Our target was a GrpB family protein from Actinomycetes. The site on it was built from strands, helices and connecting loops, and it mixed nonpolar side chains with charged ones.

The target's sequence: MMIWSDEITTRAAEIHARTERTLRAAGVPGELEWTGASSVPGTLTKGDVDLHLRVPAELFGATVEQLKGLLPVAVPSAWAPTLAVFDVPDQELPTGLAVTPAGSEHDRRFTLAWQRIAAEPELHRRYNELKREPGHEDRKSGFFSELTGT

We began from this 68-residue minibinder: LEEIAALLSPANRRRMERILRRYPRFVIDFVYLFNEYLAAGGSLSEEGVNAFLDKFEKYLRRYSGFPP

Here is the predicted structure of the unmutated complex.
């Protein structure tokens, strides 16, 4: 069931701000960005929130180990040398956290893809059209690869 | 995964196999999460495993397209 991102903007923004405060209080370095479909007005979403922590590359390994003590591991199948994923539990909306070394392949892919979707109306429309299609997850990955050259 | 399948009722095993056939990338996730379920004292009853599988399907709905 898809909804419009506008329906959850206030709750998603609050989740982002609260998560940022929690990570800063724990001494977790990096920049916490609100990203994904919920972060772009007029976008189809499942109603979940995507957060992206961009850490200085030299701190990535230590930061991931620190986060393992704070948050549940999520999507172990997607973990890679430049990507860690965690669940952010107990939020009003399902919330996930991707962690990347700044400037790495995953960091560039996620950052550039959403910057382009947010800035370019034709890409934004293509994203929404894609989200209406059954089985769109594989096509979404191909779309992101097209947008970012990754 | 064969070790986990051996612990399940025939109905639970068929359901698990049906889910993982649709989401083969997530076999690693399934093994990880089921082992956590057992370590936390999760029941191997048909009902307990069905409840786990319900939660796993919610997990797949959240994470099957993430990260893109």
């Amino acid at each position: 069931m898809m909804i419009w991102s506008d329906e959850i903007t206030t709750r998603a923004a609050e989740i982002h701000a609260r998560t940022e405060r929690t990570l800063r209080a724990a001494g977790v370095p990096g920049e916490l960005e609100w990203t994904g479909a919920s972060s772009v007005p007029g976008t189809l979403t499942k109603g979940d929130v995507d957060l992206h922590l961009r850490v200085p590359a030299e701190l990535f390994g230590a930061t991931v180990e620190q986060l393992k003590g704070l948050l549940p591991v999520a999507v172990p199948s997607a973990w890679a040398p430049t990507l860690a994923v965690f669940d952010v539990p107990d939020q009003e909306l399902p919330t996930g956290l991707a962690v990347t070394p700044a400037g790495s392949e995953h960091d560039r892919r996620f950052t550039l893809a959403w910057q382009r979707i947010a800035a370019e109306p034709e890409l934004h429309r293509r994203y929404n059209e894609l989200k209406r299609e059954p089985g769109h997850e594989d096509r979404k990955s191909g779309f992101f690869s097209e947008l970012t050259g990754t | 995964l064969e070790e986990i399948a051996a612990l399940l009722s025939p109905a639970n095993r068929r359901r698990m196999e049906r889910i993982l056939r649709r989401y083969p990338r997530f076999v690693i996730d399934f093994v990880y999460l089921f082992n956590e379920y057992l370590a936390a004292g999760g029941s191997l009853s048909e009902e307990g495993v069905n409840a786990f599988l319900d939660k796993f399907e919610k997990y797949l709905r959240r994470y099957s397209g993430f990260p893109p």

Every structure and every effect on binding described here was computed, not measured.

The binder met the target with its third helix, its fourth helix and its C-terminal tail. At each step a script made one swap in the best design so far, and only improvements were carried forward.

We first examined Phe66His, and predicted binding was greatly diminished. In the binder's tail, Phe66 had rested against the target's Asp50 and Val85. Histidine is smaller and more polar, and may have suited that surface poorly, but it could not be placed reliably enough to describe its contacts.

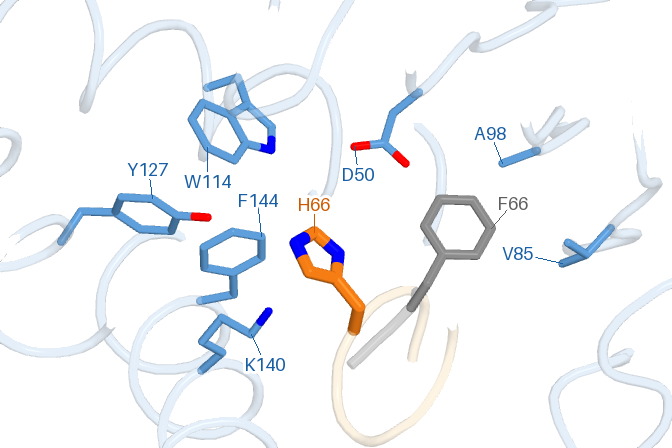
Phe66His is shown with the old side chain in gray, the new one in orange and target residues in blue, including Asp50, Val85 and Ala98. Here and below, any dashes link polar atoms that lie close in one sampled model; the text goes by what most predictions agree on, which may be fewer bonds.

With Tyr63Trp in place, the binder was predicted to bind about as well as before, so tyrosine stayed. From the fourth helix, both rings touched the target's Ala74 and Val75. Tryptophan traded a hydrogen bond to the target's Asp87 for packing against Asp87 and Gly96, apparently an even exchange.

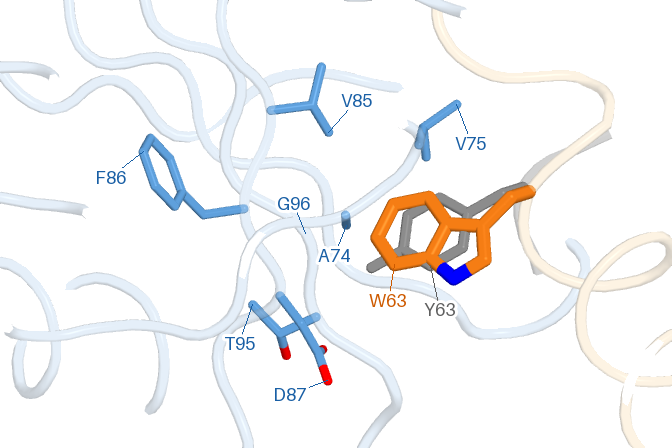
Tyr63Trp is shown beside the target's Ala74, Val75, Asp87 and Gly96.

Relative to the starting design, Gly65Trp was predicted to disfavor complex formation. The backbone of this tail glycine had hydrogen-bonded to the target's Lys140. Tryptophan merely leaned on that lysine, and the binder's Arg62 lost its backbone bond to the target's Lys46, suggesting that the bulky ring displaced the chain.

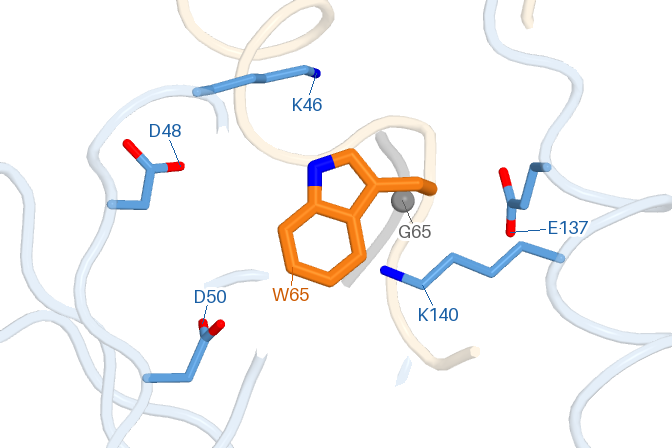
Gly65Trp is shown with the target's Lys46, Glu137 and Lys140.

Next came Phe66Met, which sharply diminished computed binding. Methionine kept contact with the target's Val85 and reached Val75, but left Asp50. Next door, the binder's Pro67 came away from the target's Leu83 and Phe110. A flexible chain may have been unable to seat the tail as the flat ring did.

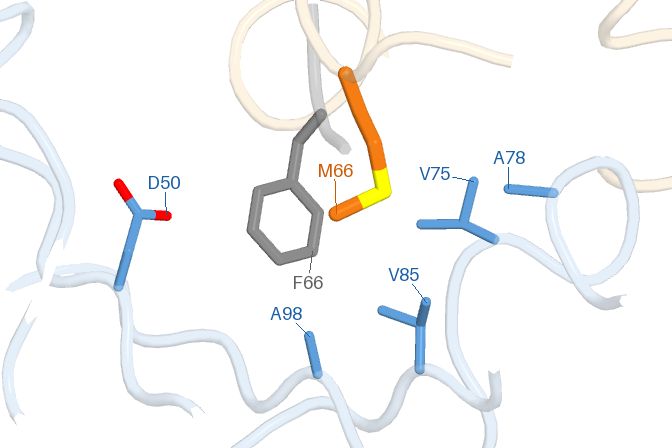
Phe66Met is shown near the target's Asp50, Val75 and Val85.

With Gly65Asp, the binder was expected to bind better, and this became the best design so far. Aspartate preserved the backbone hydrogen bond to the target's Lys140, while adding salt bridges to Lys46 and Lys140, a hydrogen bond to His136 and contact with Glu137. The likely benefit was a compact negative charge among lysines, where glycine had offered no side chain.

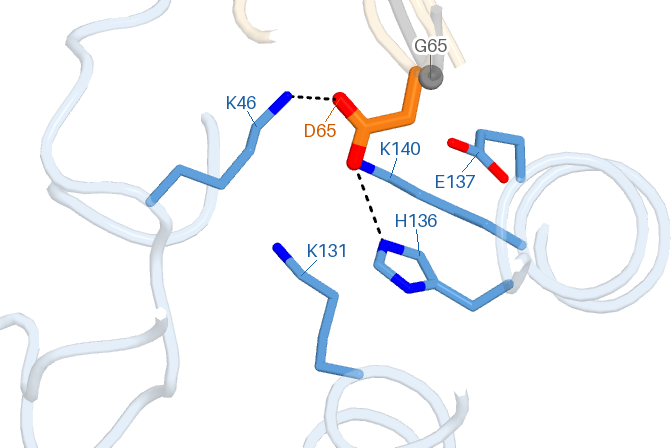
Gly65Asp is shown among the target's Lys46, Lys131, His136, Glu137 and Lys140.

Against that new design, Pro67Asn seemed to disfavor the modelled complex. The tail proline had nestled against the target's Ala78, Leu83, Val85 and Phe110. Asparagine instead hydrogen-bonded to the target's Arg109, Ser141 and the backbone of Lys140. Those bonds presumably failed to repay the loss of a rigid ring on a nonpolar patch.

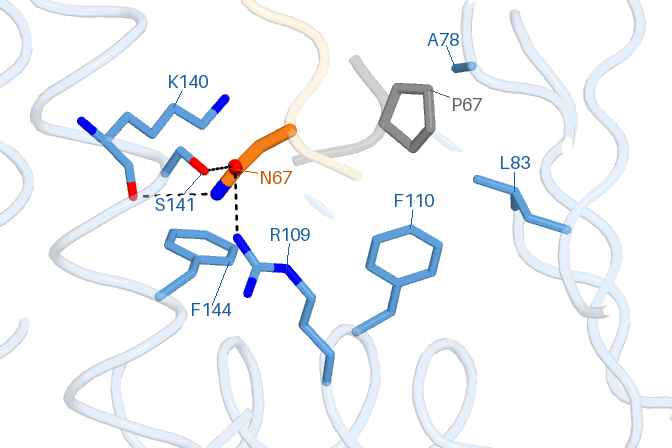
Pro67Asn is shown with the target's Leu83, Arg109, Phe110, Lys140 and Ser141.

We then examined Tyr59Trp, and predicted binding fell steeply. Tyr59, on the binder's fourth helix, had hydrogen-bonded to the backbone of the target's Val75. Tryptophan touched that valine without making the bond, so a well-placed hydroxyl probably mattered more here than a larger ring.

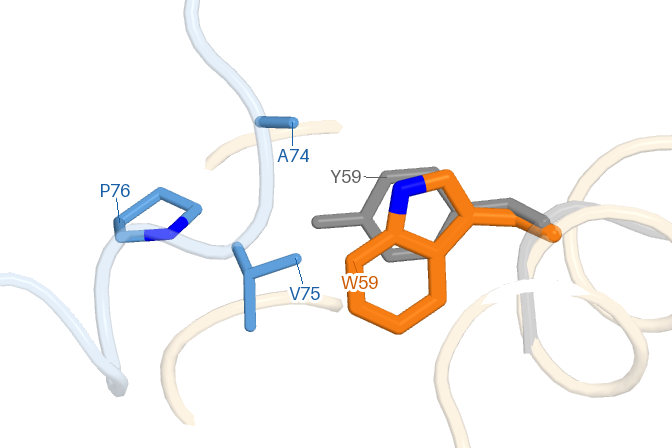
Tyr59Trp is shown beside the target's Ala74, Val75 and Pro76.

With Leu8Phe in place, expected binding was about the same, and leucine was retained. Neither side chain at this binder loop position made lasting contact with the target, which plausibly explains the indifference.

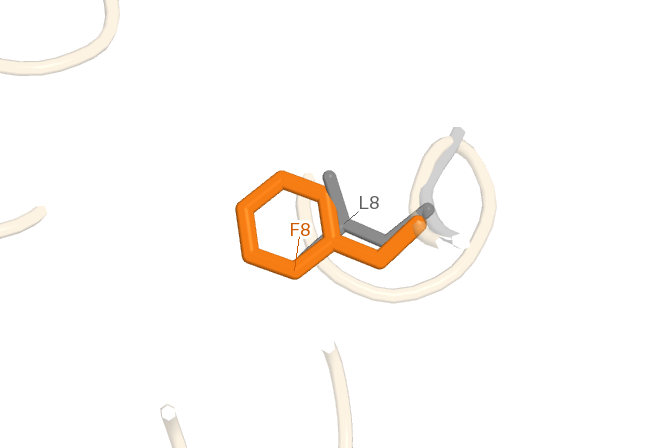
Leu8Phe is shown with no target residue near enough to draw.

Relative to the best design so far, Asp29Glu was predicted to disfavor the complex strongly. On the third helix, both acids touched the target's Val75 and Pro76 and hydrogen-bonded to Ser77, including its backbone, so their own contacts did not explain the drop. The longer side chain perhaps shifted the helix, since the binder's Ile28 lost touch with that serine.

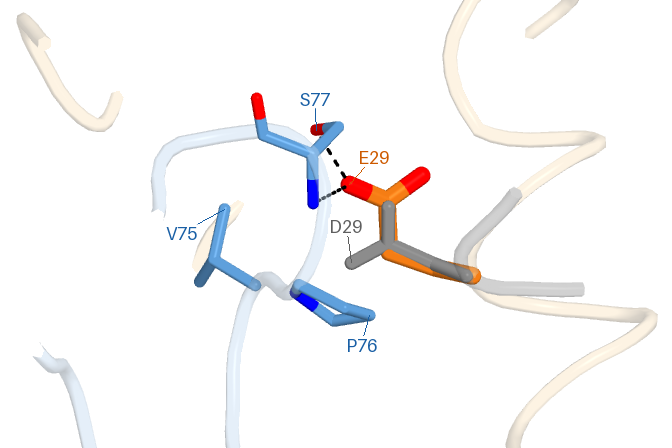
Asp29Glu is shown with the target's Val75, Pro76 and Ser77.

The next step was Leu33Phe, which enhanced computed binding and was carried forward alongside Asp65. Leucine, on the third helix, had made no persistent contact with the target, whereas phenylalanine reached the target's Pro76. Aromatic faces pack well against proline rings, a likely source of the gain. The binder's Phe66 also regained contact with the target's Val85.

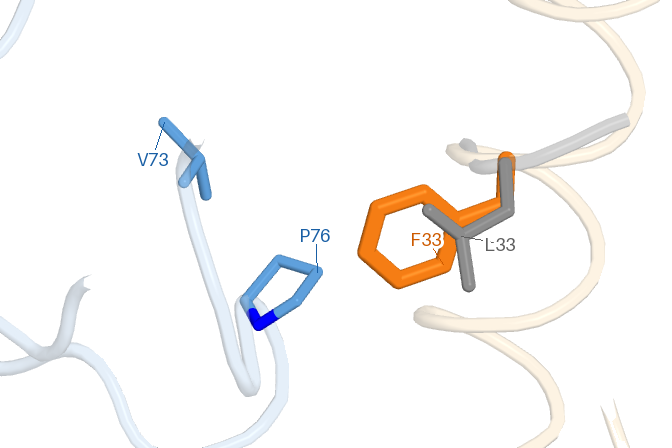
Leu33Phe is shown near the target's Val73 and Pro76.

With Phe33Tyr at that same position, the binder was predicted to bind worse. The ring still lay on the target's Pro76, and it even added a hydrogen bond to the backbone of Val73. Stripping water from the hydroxyl may have cost more than the bond returned, and the binder's Phe66 again slipped off the target's Val85.

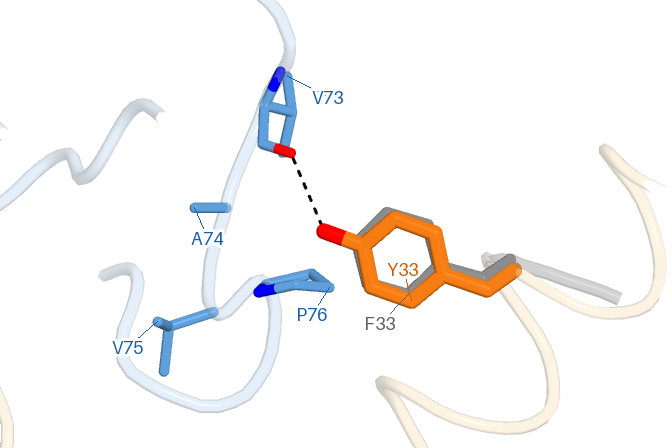
Phe33Tyr is shown beside the target's Val73, Ala74, Val75 and Pro76.

Compared with the best design so far, Tyr32Ile appeared to weaken the modelled complex. This third-helix tyrosine had spanned the target's Val73 and Pro76, while isoleucine reached only the proline. The shorter, branched side chain probably covered too little of that surface.

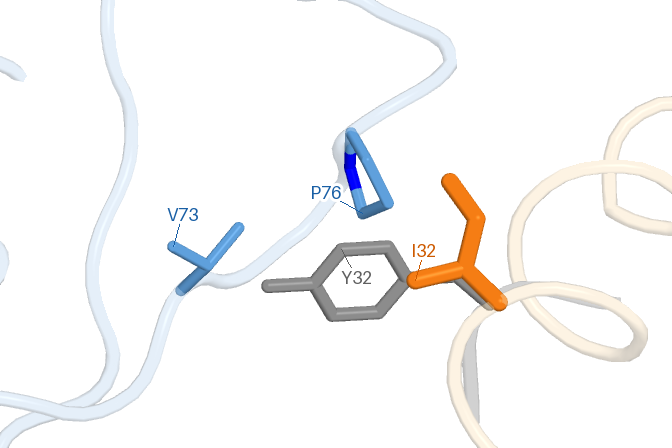
Tyr32Ile is shown with the target's Val73 and Pro76.

We turned to Ile28Ala, and predicted binding was diminished. Isoleucine, also on the third helix, had pressed against the target's Ser77, which alanine scarcely grazed. A salt bridge appeared between the binder's Arg25 and the target's Asp138, but apparently did not make up for the lost packing.

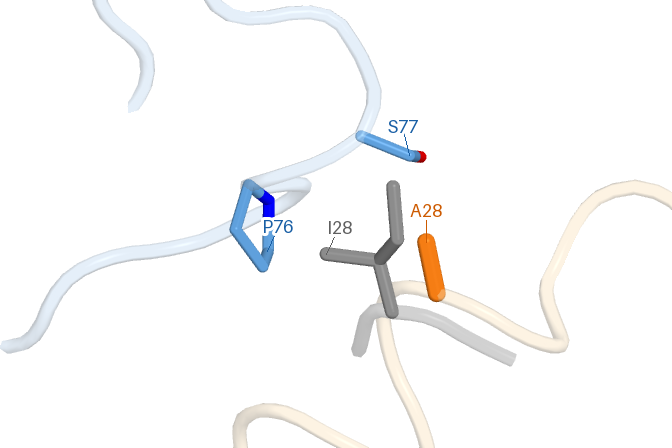
Ile28Ala is shown beside the target's Pro76 and Ser77.

With Ser64Arg, computed binding was essentially unchanged, so serine stayed. At the end of the fourth helix, arginine replaced a hydrogen bond to the target's Glu137 with a salt bridge. It also brought positive charge close to the target's Lys46, and attraction and repulsion may have cancelled.

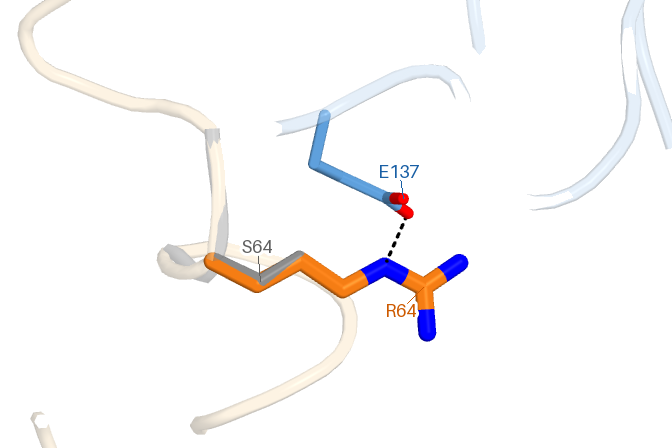
Ser64Arg is shown with the target's Glu137.

Relative to the best design so far, Ile28Gln was predicted to disfavor binding. Glutamine touched the target's Ser77 as isoleucine had, so that contact alone did not explain the result. As with alanine, the binder's Ser64 parted from the target's Glu137, hinting that branched nonpolar bulk at position 28 helped set the binder's orientation.

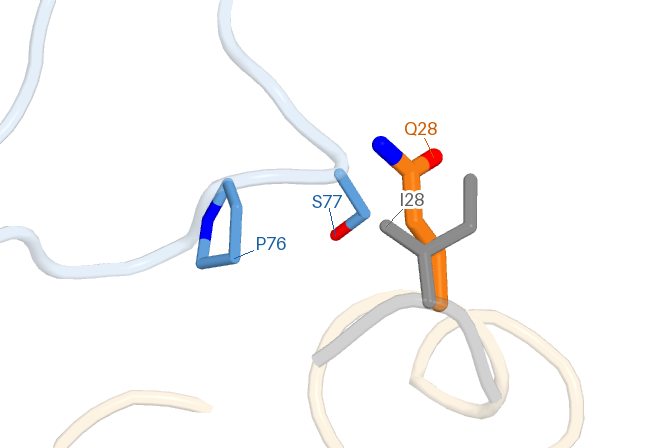
Ile28Gln is shown near the target's Pro76 and Ser77.

We examined Asp65Lys, and modelled binding was greatly diminished. By now the tail aspartate had salt bridges to the target's Lys46, Lys131 and Lys140, plus its hydrogen bond to His136. Lysine lost all of these and kept only contact with Glu137, most likely repelled by the positive charges around it.

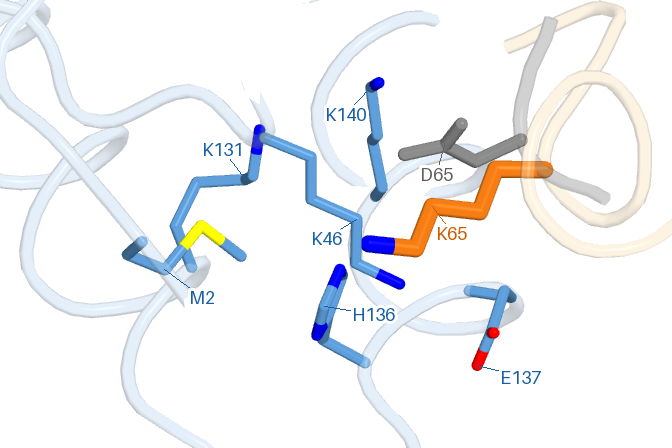
Asp65Lys is shown among the target's Lys46, Lys131, His136, Glu137 and Lys140.

The best design overall carried Leu33Phe + Gly65Asp. It was predicted to bind far better than the starting design, and its interface was modelled with confidence.

Its sequence: LEEIAALLSPANRRRMERILRRYPRFVIDFVYFFNEYLAAGGSLSEEGVNAFLDKFEKYLRRYSDFPP

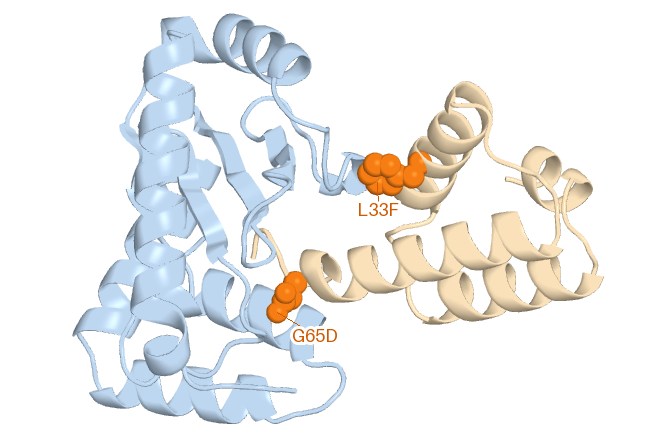
The whole final complex is shown with the target in pale blue, the binder in pale orange and the side chains from Leu33Phe + Gly65Asp as orange spheres.

So what did this target want from a binder? Along the target's stretch from Val73 to Ser77, the predictions favored close packing with precisely placed hydrogen bonds. On the binder, that meant isoleucine at 28, the short acid aspartate at 29, tyrosines at 32 and 59, and a phenylalanine ring at 33. Position 63 accepted tyrosine or tryptophan, and 64 accepted serine or arginine. The binder's Arg62 paired with the target's Asp48 and Asp50, and its Pro68 lay against the target's Phe110 and Phe144, though neither position was varied.

Elsewhere in the tail, the predictions favored a small acid at 65 facing the target's lysines, followed by phenylalanine at 66 and proline at 67 on the largely nonpolar surface nearby. They argued against positive charge or great bulk at 65, histidine or methionine at 66, a longer acid at 29 and a larger ring at 59. They also cautioned against chasing hydrogen bonds for their own sake, since at both 33 and 67 the nonpolar side chain was preferred to one that made new polar contacts.